# Fitting a nanobody to a strand of a halobacterial output domain

A single phenylalanine stands out among the mostly small, aliphatic and polar residues of this binding site. It belongs to the target, a halobacterial output domain-containing protein from Halomicrobium zhouii, and our binder is a nanobody. All structures and binding effects described here are computed, not measured.

Target sequence: MLHTQPMERPVDRVLAAVAAAEETDLLSLQPPLGDVVDADALNALVSGSQDRAGADVTVQFTYRGHDVTVGPDGDVELQ

Starting nanobody: QVQLVESGGGLVRPGGSLRLSCAASGSIFRDFNLGWYRQAPGKQRELVARITSGGSTNYADSVKGRFTISRDNAKNAVYLQMNSLKPEDTAVYYCNADNNLPVIISYWGQGTQVTVSS

Modelled complex:
């Protein structure tokens, strides 16, 4: 394959949304999102999105002063 | 993985009663906060009732005195007793469970329809 598009991870979607909202560079965002969102939260997002028999899942947390909501389809909302 | 299954919805006349049930499978249920939300056509989903892991309850103003939420941790179940039903209570009712931590993971059922009509 001449190129591969990396799988869009929930972490990457959140960072992109926050960087856009703050009009800043992704590399300047601290702390790392991984310090805020643990593996259980990430697994819940993946399981809900990929398992039609499972419950729909949302994940909510505060990051850099934003109230972040990640829905079952991976959509990110900031407040 | 957590699965939530609602039951007890249906068609009822104004002034009638229904009891909704939600059964959870998977993770430990007793440490979760549980709730019922509803969504009518063309409206945003709204909180109806919530019961914390410690047993404290909160209700939307529109249902206070008419609806009662309860939980049975031994059966991994949450219930909504709905009395004195009104046409404005017509909605899809969703069961919800969350872990009430700084990172909130919320699980939702598929919903059960409640229709209050003559």
């Amino acid at each position: 394959m001449l190129h591969t598009q990396p799988m869009e991870r929930p972490v990457d979607r959140v960072l992109a949304a926050v960087a856009a909202a703050e009009e800043t560079d992704l590399l300047s965002l601290q702390p790392p999102l991984g310090d805020v969102v643990d593996a259980d939260a990430l697994n819940a997002l993946v399981s809900g999105s990929q398992d039609r028999a499972g419950a729909d899942v949302t994940v909510q947390f505060t990051y850099r002063g934003h109230d972040v909501t990640v829905g079952p389809d991976g959509d990110v909302e900031l407040q | 993985q957590v699965q939530l299954v609602e039951s007890g919805g249906g068609l009822v006349r104004p002034g009638g009663s229904l009891r909704l049930s939600c059964a959870a499978s998977g993770s430990i249920f007793r440490d979760f906060n549980l709730g019922w939300y509803r969504q009518a056509p063309g409206k945003q989903r709204e909180l109806v009732a919530r019961i914390t892991s410690g047993g404290s309850t909160n209700y939307a103003d529109s249902v206070k005195g008419r609806f009662t939420i309860s939980r049975d941790n031994a059966k991994n179940a949450v219930y909504l007793q709905m009395n004195s039903l009104k046409p404005e209570d017509t909605a899809v009712y969703y069961c919800n469970a969350d872990n009430n931590l700084p990172v909130i993971i919320s699980y939702w059922g598929q919903g059960t329809q409640v229709t209050v009509s003559s």

Numbering runs sequentially along each chain and follows no antibody scheme.

At the start, the nanobody's third binding loop, CDR3, lies along a target strand. Binder I104, S106 and framework residue W108 form backbone hydrogen bonds with target Q60, T58 and D56, respectively, as neighbouring strands of a beta sheet do. Alternating with them, binder V103 rests against target F61, I105 against helical A41 and A44, and Y107 against A55 and V57.

Each variant is built from and compared with the reference, meaning the best design so far. Replacements are always in the binder, and in CDR3 unless noted.

## N100G and I104F

N100 has no lasting target contact, while I104 pairs with the backbone of target Q60. Does N100G with I104F improve, impair or maintain binding?

Prediction: Likely improves it greatly, and this variant becomes the reference. F104 keeps the backbone bond and also leans on target Q60, while G100 makes no steady contact. Binder V103 gains target V37, and binder I105 gains target L45. The ring may cover the glutamine better, or glycine may relax the loop; the two effects cannot be separated.

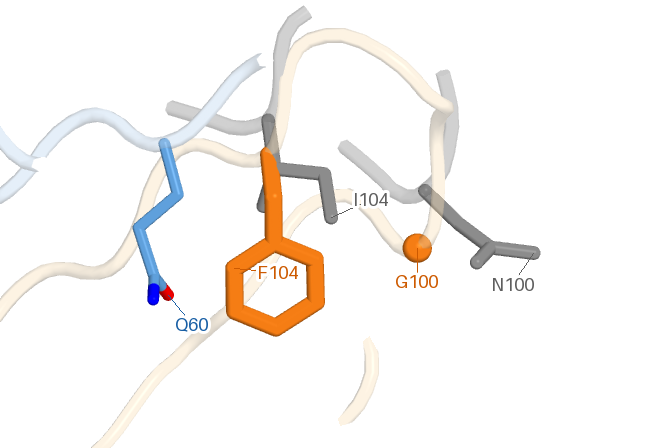
I104F and N100G with target Q60, showing old side chains in gray, new ones in orange and target residues in blue. In every panel, a dashed line is a polar contact in that particular model; the text follows the consensus of the predictions, so the two can differ.

## F104D and S106P

F104 bonds to and leans on target Q60, and S106 pairs with target T58. Would the F104D, S106P variant be a stronger or a weaker candidate?

Prediction: Far weaker, it seems, so the reference stays. No reliable bound arrangement emerges. Proline lacks the backbone NH used in strand pairing, and aspartate is a poor strand former, so either could disrupt the interface.

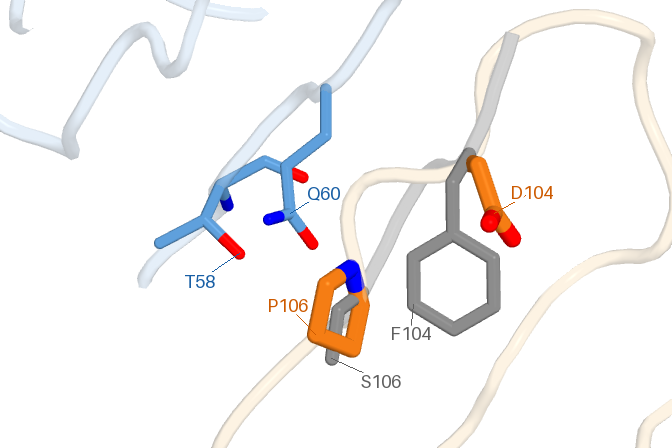
F104D and S106P overlaid on the reference pose, with target T58 and Q60.

## V103I and I105L

V103 touches target V37 and F61, and I105 now touches target L45 and V59. Any binding penalty or bonus from V103I with I105L?

Prediction: A penalty, so neither is kept. L105 retains its partners, but I103 holds target V37 and loses F61. Since both replacements remain hydrophobic, the cost probably comes from shape.

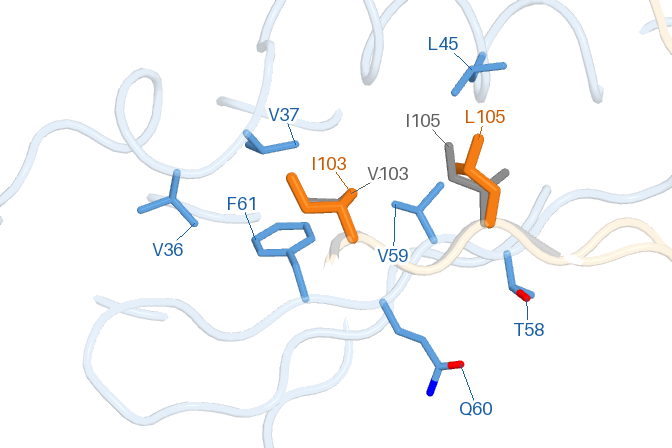
V103I and I105L with target residues including V37, L45, V59 and F61.

## F104Y and I105V

F104 lies against target Q60, and I105 against target L45 and V59. True or false: F104Y with I105V changes binding very little.

Prediction: False; binding deteriorates, and the reference stands. Both positions keep their partners, so the contacts do not explain the loss. The smaller valine may fill its space less fully.

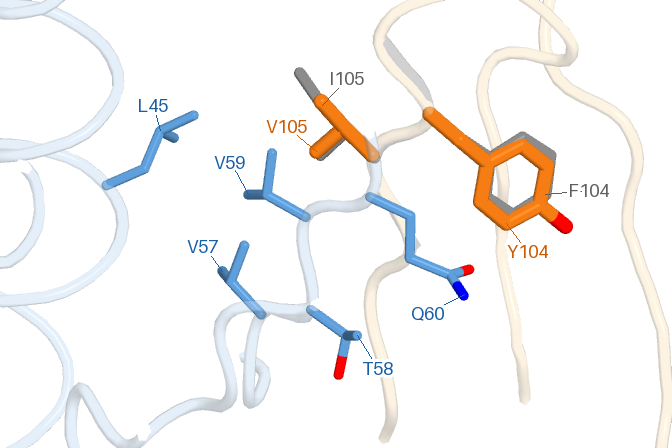
F104Y and I105V with target residues including L45, V59 and Q60.

## P102R and F104L

P102 only grazes target Q60 and F61, while F104 bonds to and covers Q60. Is the P102R, F104L variant affinity-enhancing, affinity-reducing or neutral?

Prediction: Affinity-enhancing, and it becomes the reference. R102 and L104 repeat their predecessors' contacts, but others shift. Binder I105 trades target L45 and V59 for D40 and A41, binder V103 releases target V37, and binder Q1 reaches target D51. The pair may let the loop settle differently against the helix.

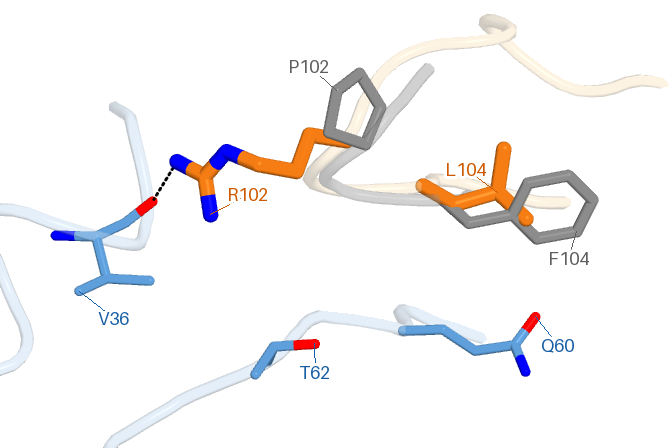
P102R and F104L with target V36, Q60 and T62.

## R102K and Y107N

R102 brushes target Q60 and F61, and Y107 rests on target A55 and V57. How would you describe the impact of R102K with Y107N?

Prediction: Strongly negative, most likely, so both are dropped. The binder cannot be placed with confidence. Lysine preserves the positive charge, making the loss of tyrosine's broad ring the likelier cause.

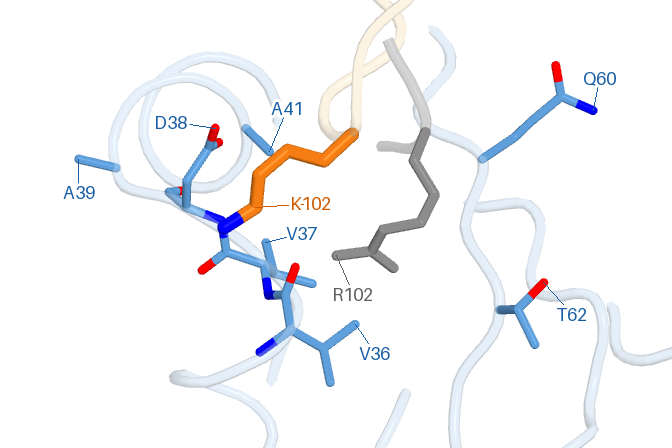
R102K overlaid on the reference pose, with target residues including V36, Q60 and T62.

## R102F and L104M

R102 skims target Q60 and F61, while L104 bonds to and presses on Q60. Does R102F with L104M improve, impair or maintain binding?

Prediction: Likely impairs it severely, and the reference stays. F102 settles onto target Q60 and F61, but M104 now pairs with target T58. Binder Q1, V2 and I105 lose target D51, A55 and D40, respectively. The strand appears to slip out of register, which may cost more than the new ring contact gains.

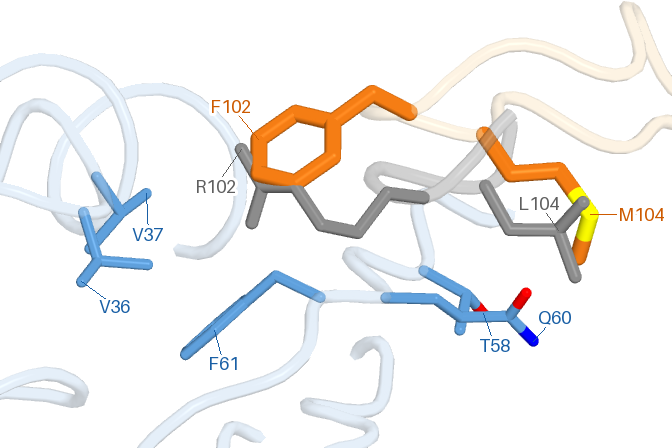
R102F and L104M near target T58, Q60 and F61, with the old binder overlaid on the new pose.

## L104F and S106R

L104 and S106 pair with target Q60 and T58, respectively. Would the L104F, S106R variant be a stronger or a weaker candidate?

Prediction: Much weaker, it seems, and it is set aside. No dependable complex emerges. Phenylalanine at 104 is compatible with strand pairing in the earlier reference, so suspicion falls more on the bulky arginine.

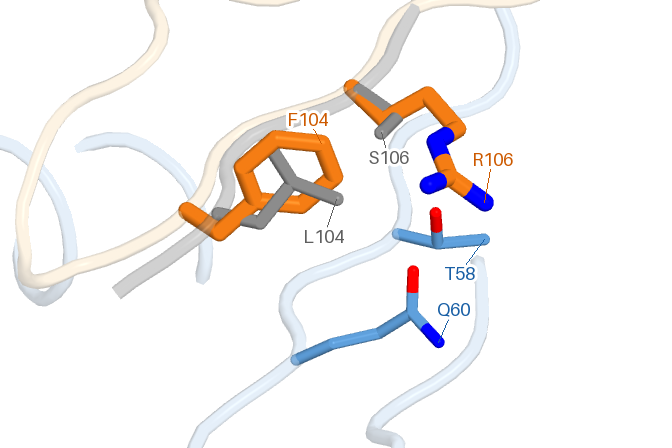
L104F and S106R overlaid on the reference pose, with target T58 and Q60.

## R102Y and L104I

R102 lies at the fringe of target Q60 and F61, and L104 sits against Q60. Any binding penalty or bonus from R102Y with L104I?

Prediction: A large penalty, so the reference holds. The binder's placement is too uncertain for contacts to explain it. Isoleucine pairs normally in the starting design, which hints that a ring at 102 is the greater problem.

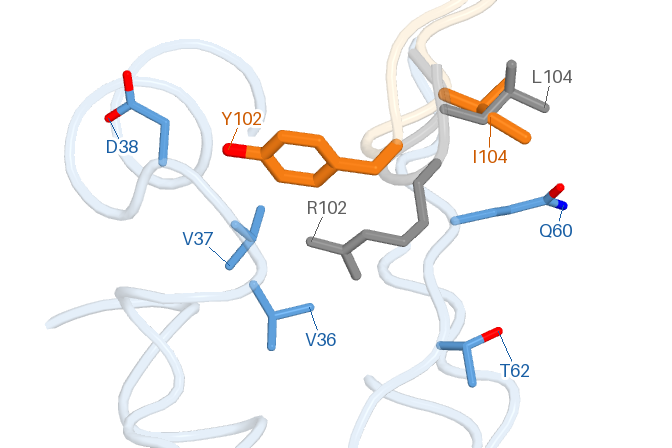
R102Y and L104I with target residues including V36, V37 and Q60.

## I105Q and Y107E

I105 nestles against target D40, A41 and A44, and Y107 against target A55 and V57. True or false: I105Q with Y107E changes binding very little.

Prediction: False; binding deteriorates sharply, and neither is kept. No trustworthy pose remains. Burying an amide and a carboxylate against mostly nonpolar residues is probably costly, and the site's aspartates may also repel glutamate.

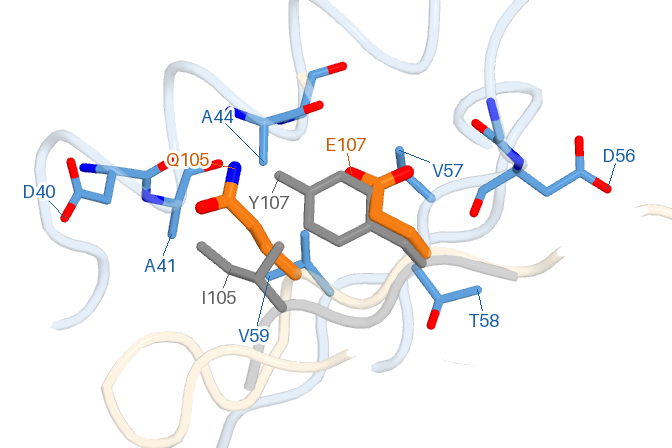
I105Q and Y107E overlaid on the reference pose, with target residues including A41, A44, A55 and V57.

## R102T and S106K

R102 scarcely reaches target Q60 and F61, while S106 pairs with target T58. Is the R102T, S106K variant affinity-enhancing, affinity-reducing or neutral?

Prediction: Strongly affinity-reducing, leaving the reference unchanged. The binder finds no convincing placement. As with arginine, a long, charged side chain at 106 may fit poorly, though threonine at 102 could contribute.

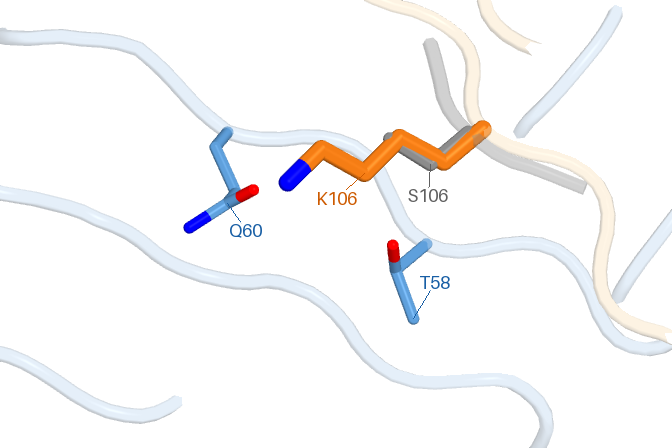
S106K overlaid on the reference pose, with target T58 and Q60.

## R102I and L104F

R102 grazes target Q60 and F61, and L104 bonds to and leans on Q60. How would you describe the impact of R102I with L104F?

Prediction: Very negative, most likely, so both are discarded. Local contacts persist, but binder I105 returns from target D40 and A41 to L45 and V59. Binder V103 regains target V37, and binder Q1 loses target D51. This echoes the earlier F104 reference, suggesting that position 104 steers how the loop sits, though it leaves the size of the loss unexplained.

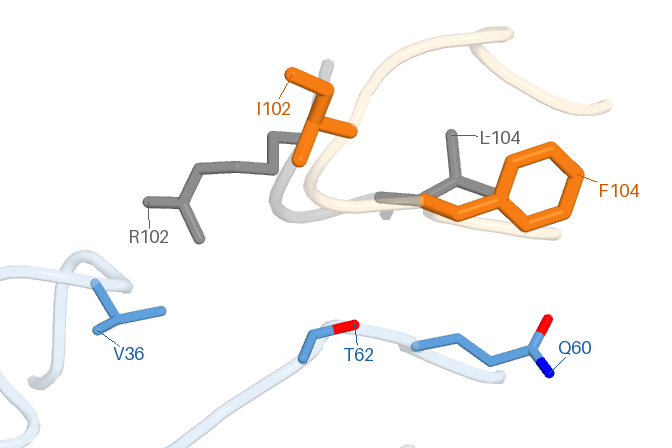
R102I and L104F with target V36, Q60 and T62.

## L104H and Y107W

L104 engages target Q60, and Y107 spans target A55 and V57. Does L104H with Y107W improve, impair or maintain binding?

Prediction: Likely impairs it, and the reference stays. H104 preserves leucine's contacts, but W107 keeps only target A55, and binder Q1 loses target D51. The larger ring may be unable to sit where tyrosine does.

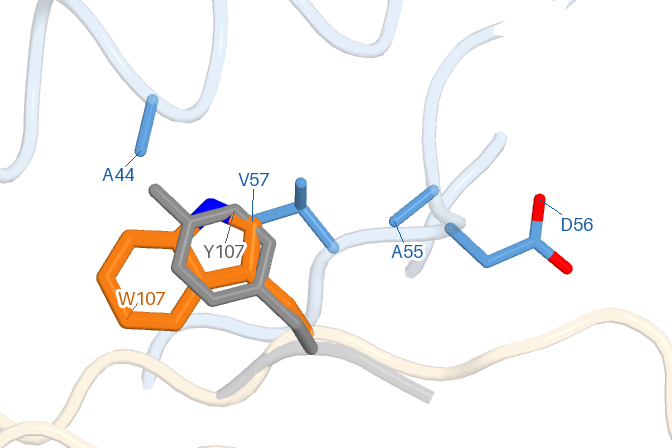
Y107W with target A44, A55, D56 and V57.

## L104E and S106A

The backbones of L104 and S106 bond to target Q60 and T58, respectively. Would the L104E, S106A variant be a stronger or a weaker candidate?

Prediction: Far weaker, it seems, and it is not carried forward. No reliable pose is found. Glutamate may be unwelcome on this acidic target, or serine's hydroxyl may matter in a way the backbone contact does not reveal.

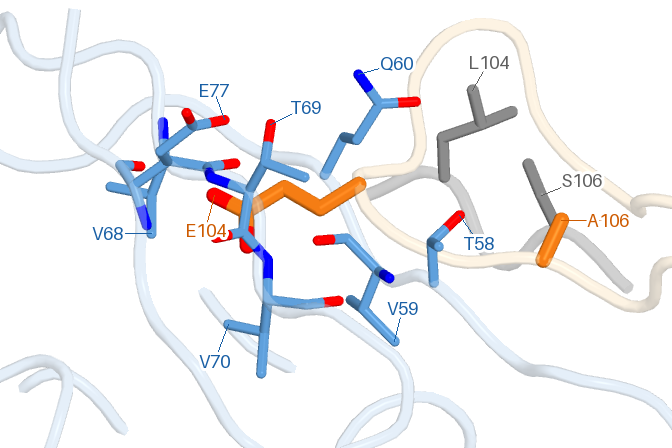
L104E and S106A overlaid on the reference pose, with target residues including T58, Q60 and E77.

## L104V and I105L

L104 lies on target Q60, and I105 on target D40, A41 and A44. Any binding penalty or bonus from L104V with I105L?

Prediction: A heavy penalty, so the reference stands. The complex is too uncertain to offer an explanation. Both variants containing I105L fare worse, which suggests that isoleucine's branching suits this spot, although neither isolates it.

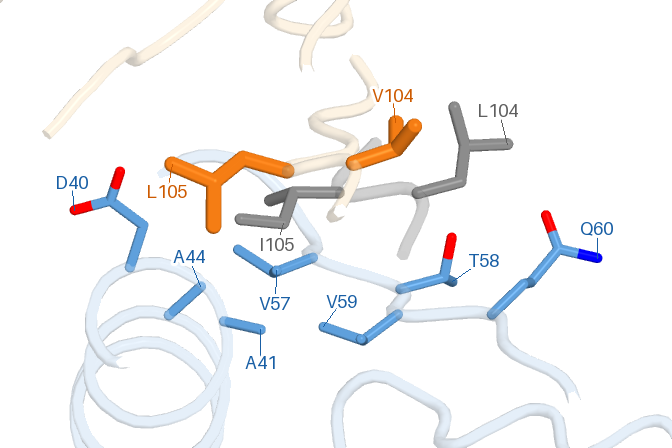
L104V and I105L overlaid on the reference pose, with target residues including D40, A41, A44 and Q60.

## L34M and L104K

L34, in CDR1, has no lasting target contact, while L104 bonds to and covers target Q60. True or false: L34M with L104K changes binding very little.

Prediction: True, and the reference is retained. M34 makes no steady contact, and K104 keeps the backbone bond but no longer rests on target Q60. That side-chain contact therefore seems dispensable here.

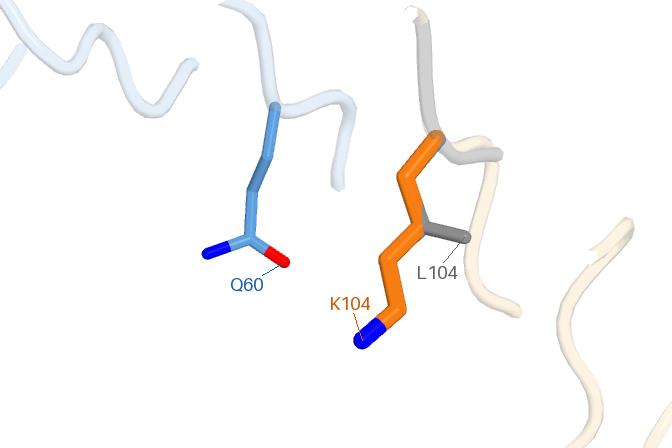
L104K with target Q60.

## L101G and R102P

L101 has no regular target partner, and R102 only brushes target Q60 and F61. Is the L101G, R102P variant affinity-enhancing, affinity-reducing or neutral?

Prediction: Neutral, so the reference stays. Both positions remain peripheral, and binder V103 picks up target V37. Because proline returns without evident cost, the earlier gain from P102R with F104L probably owes more to leucine.

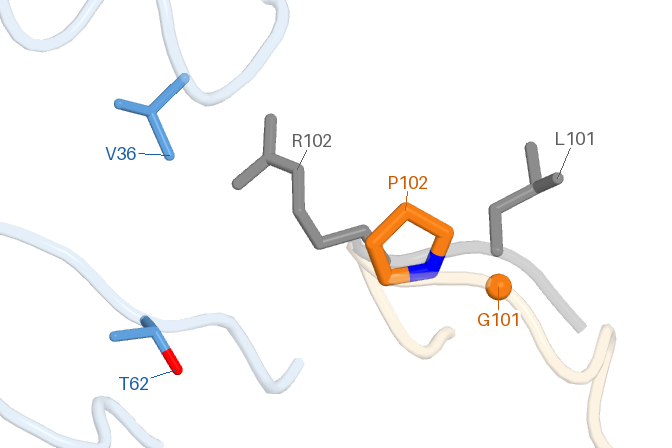
L101G and R102P with target V36 and T62.

## N58D and L101G

Neither binder N58, in CDR2, nor L101 touches the target consistently. How would you describe the impact of N58D with L101G?

Prediction: Negligible, most likely, and neither is adopted. The new residues also lack steady contacts, which presumably explains the tolerance.

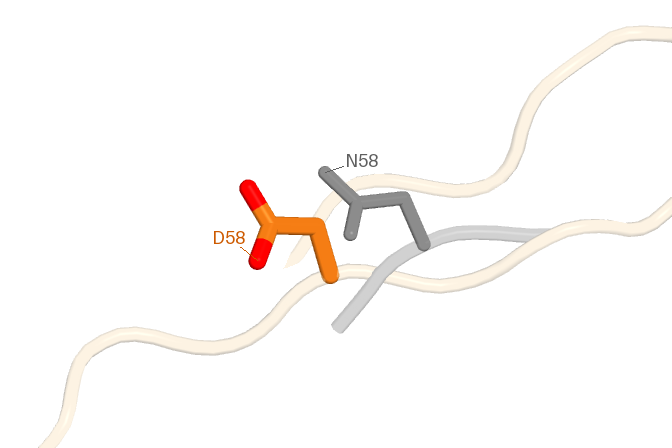
N58D, with no target residue close enough to draw.

## The design with N100G, P102R and I104L

The best design overall carries N100G, P102R and I104L. It is predicted to bind far better than the start, and its modelled interface is moderately confident.

Final nanobody: QVQLVESGGGLVRPGGSLRLSCAASGSIFRDFNLGWYRQAPGKQRELVARITSGGSTNYADSVKGRFTISRDNAKNAVYLQMNSLKPEDTAVYYCNADNGLRVLISYWGQGTQVTVSS

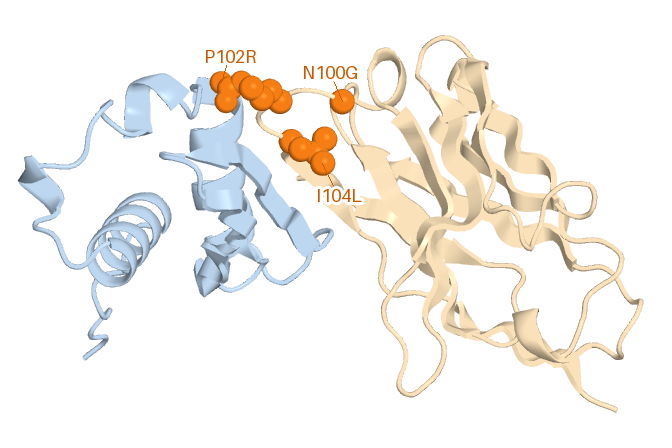
The final complex, with the target pale blue, the binder pale orange and side chains that differ from the start as orange spheres.

## What this target wants from a binder

The predictions favor a binder that extends the target's sheet, with the backbones of positions 104, 106 and 108 paired to target Q60, T58 and D56. Tryptophan at 108 also rests on D56 and hydrogen-bonds to T58. The binder's N-terminus adds support, with Q1 against target D51 and G54, and V2 bonded to target A55.

Along the strand, they favor closely fitted, largely nonpolar side chains: valine at 103 for target F61, isoleucine at 105 for the helix, and tyrosine at 107 for target A55 and V57. Leucine suits 104, where lysine also appears tolerated. Serine is the safest choice at 106, since every variant replacing it fares far worse. Arginine or proline serves at 102, while binder positions 34, 58 and 101 accept the replacements tried.

The predictions argue against acidic residues at 104, proline or long charged side chains at 106, aromatic or beta-branched residues at 102, and polar or reshaped replacements at 105 and 107. Because the replacements come in pairs, each warning is an inference, but together they suggest protecting the strand's register and fit before reaching for more contact.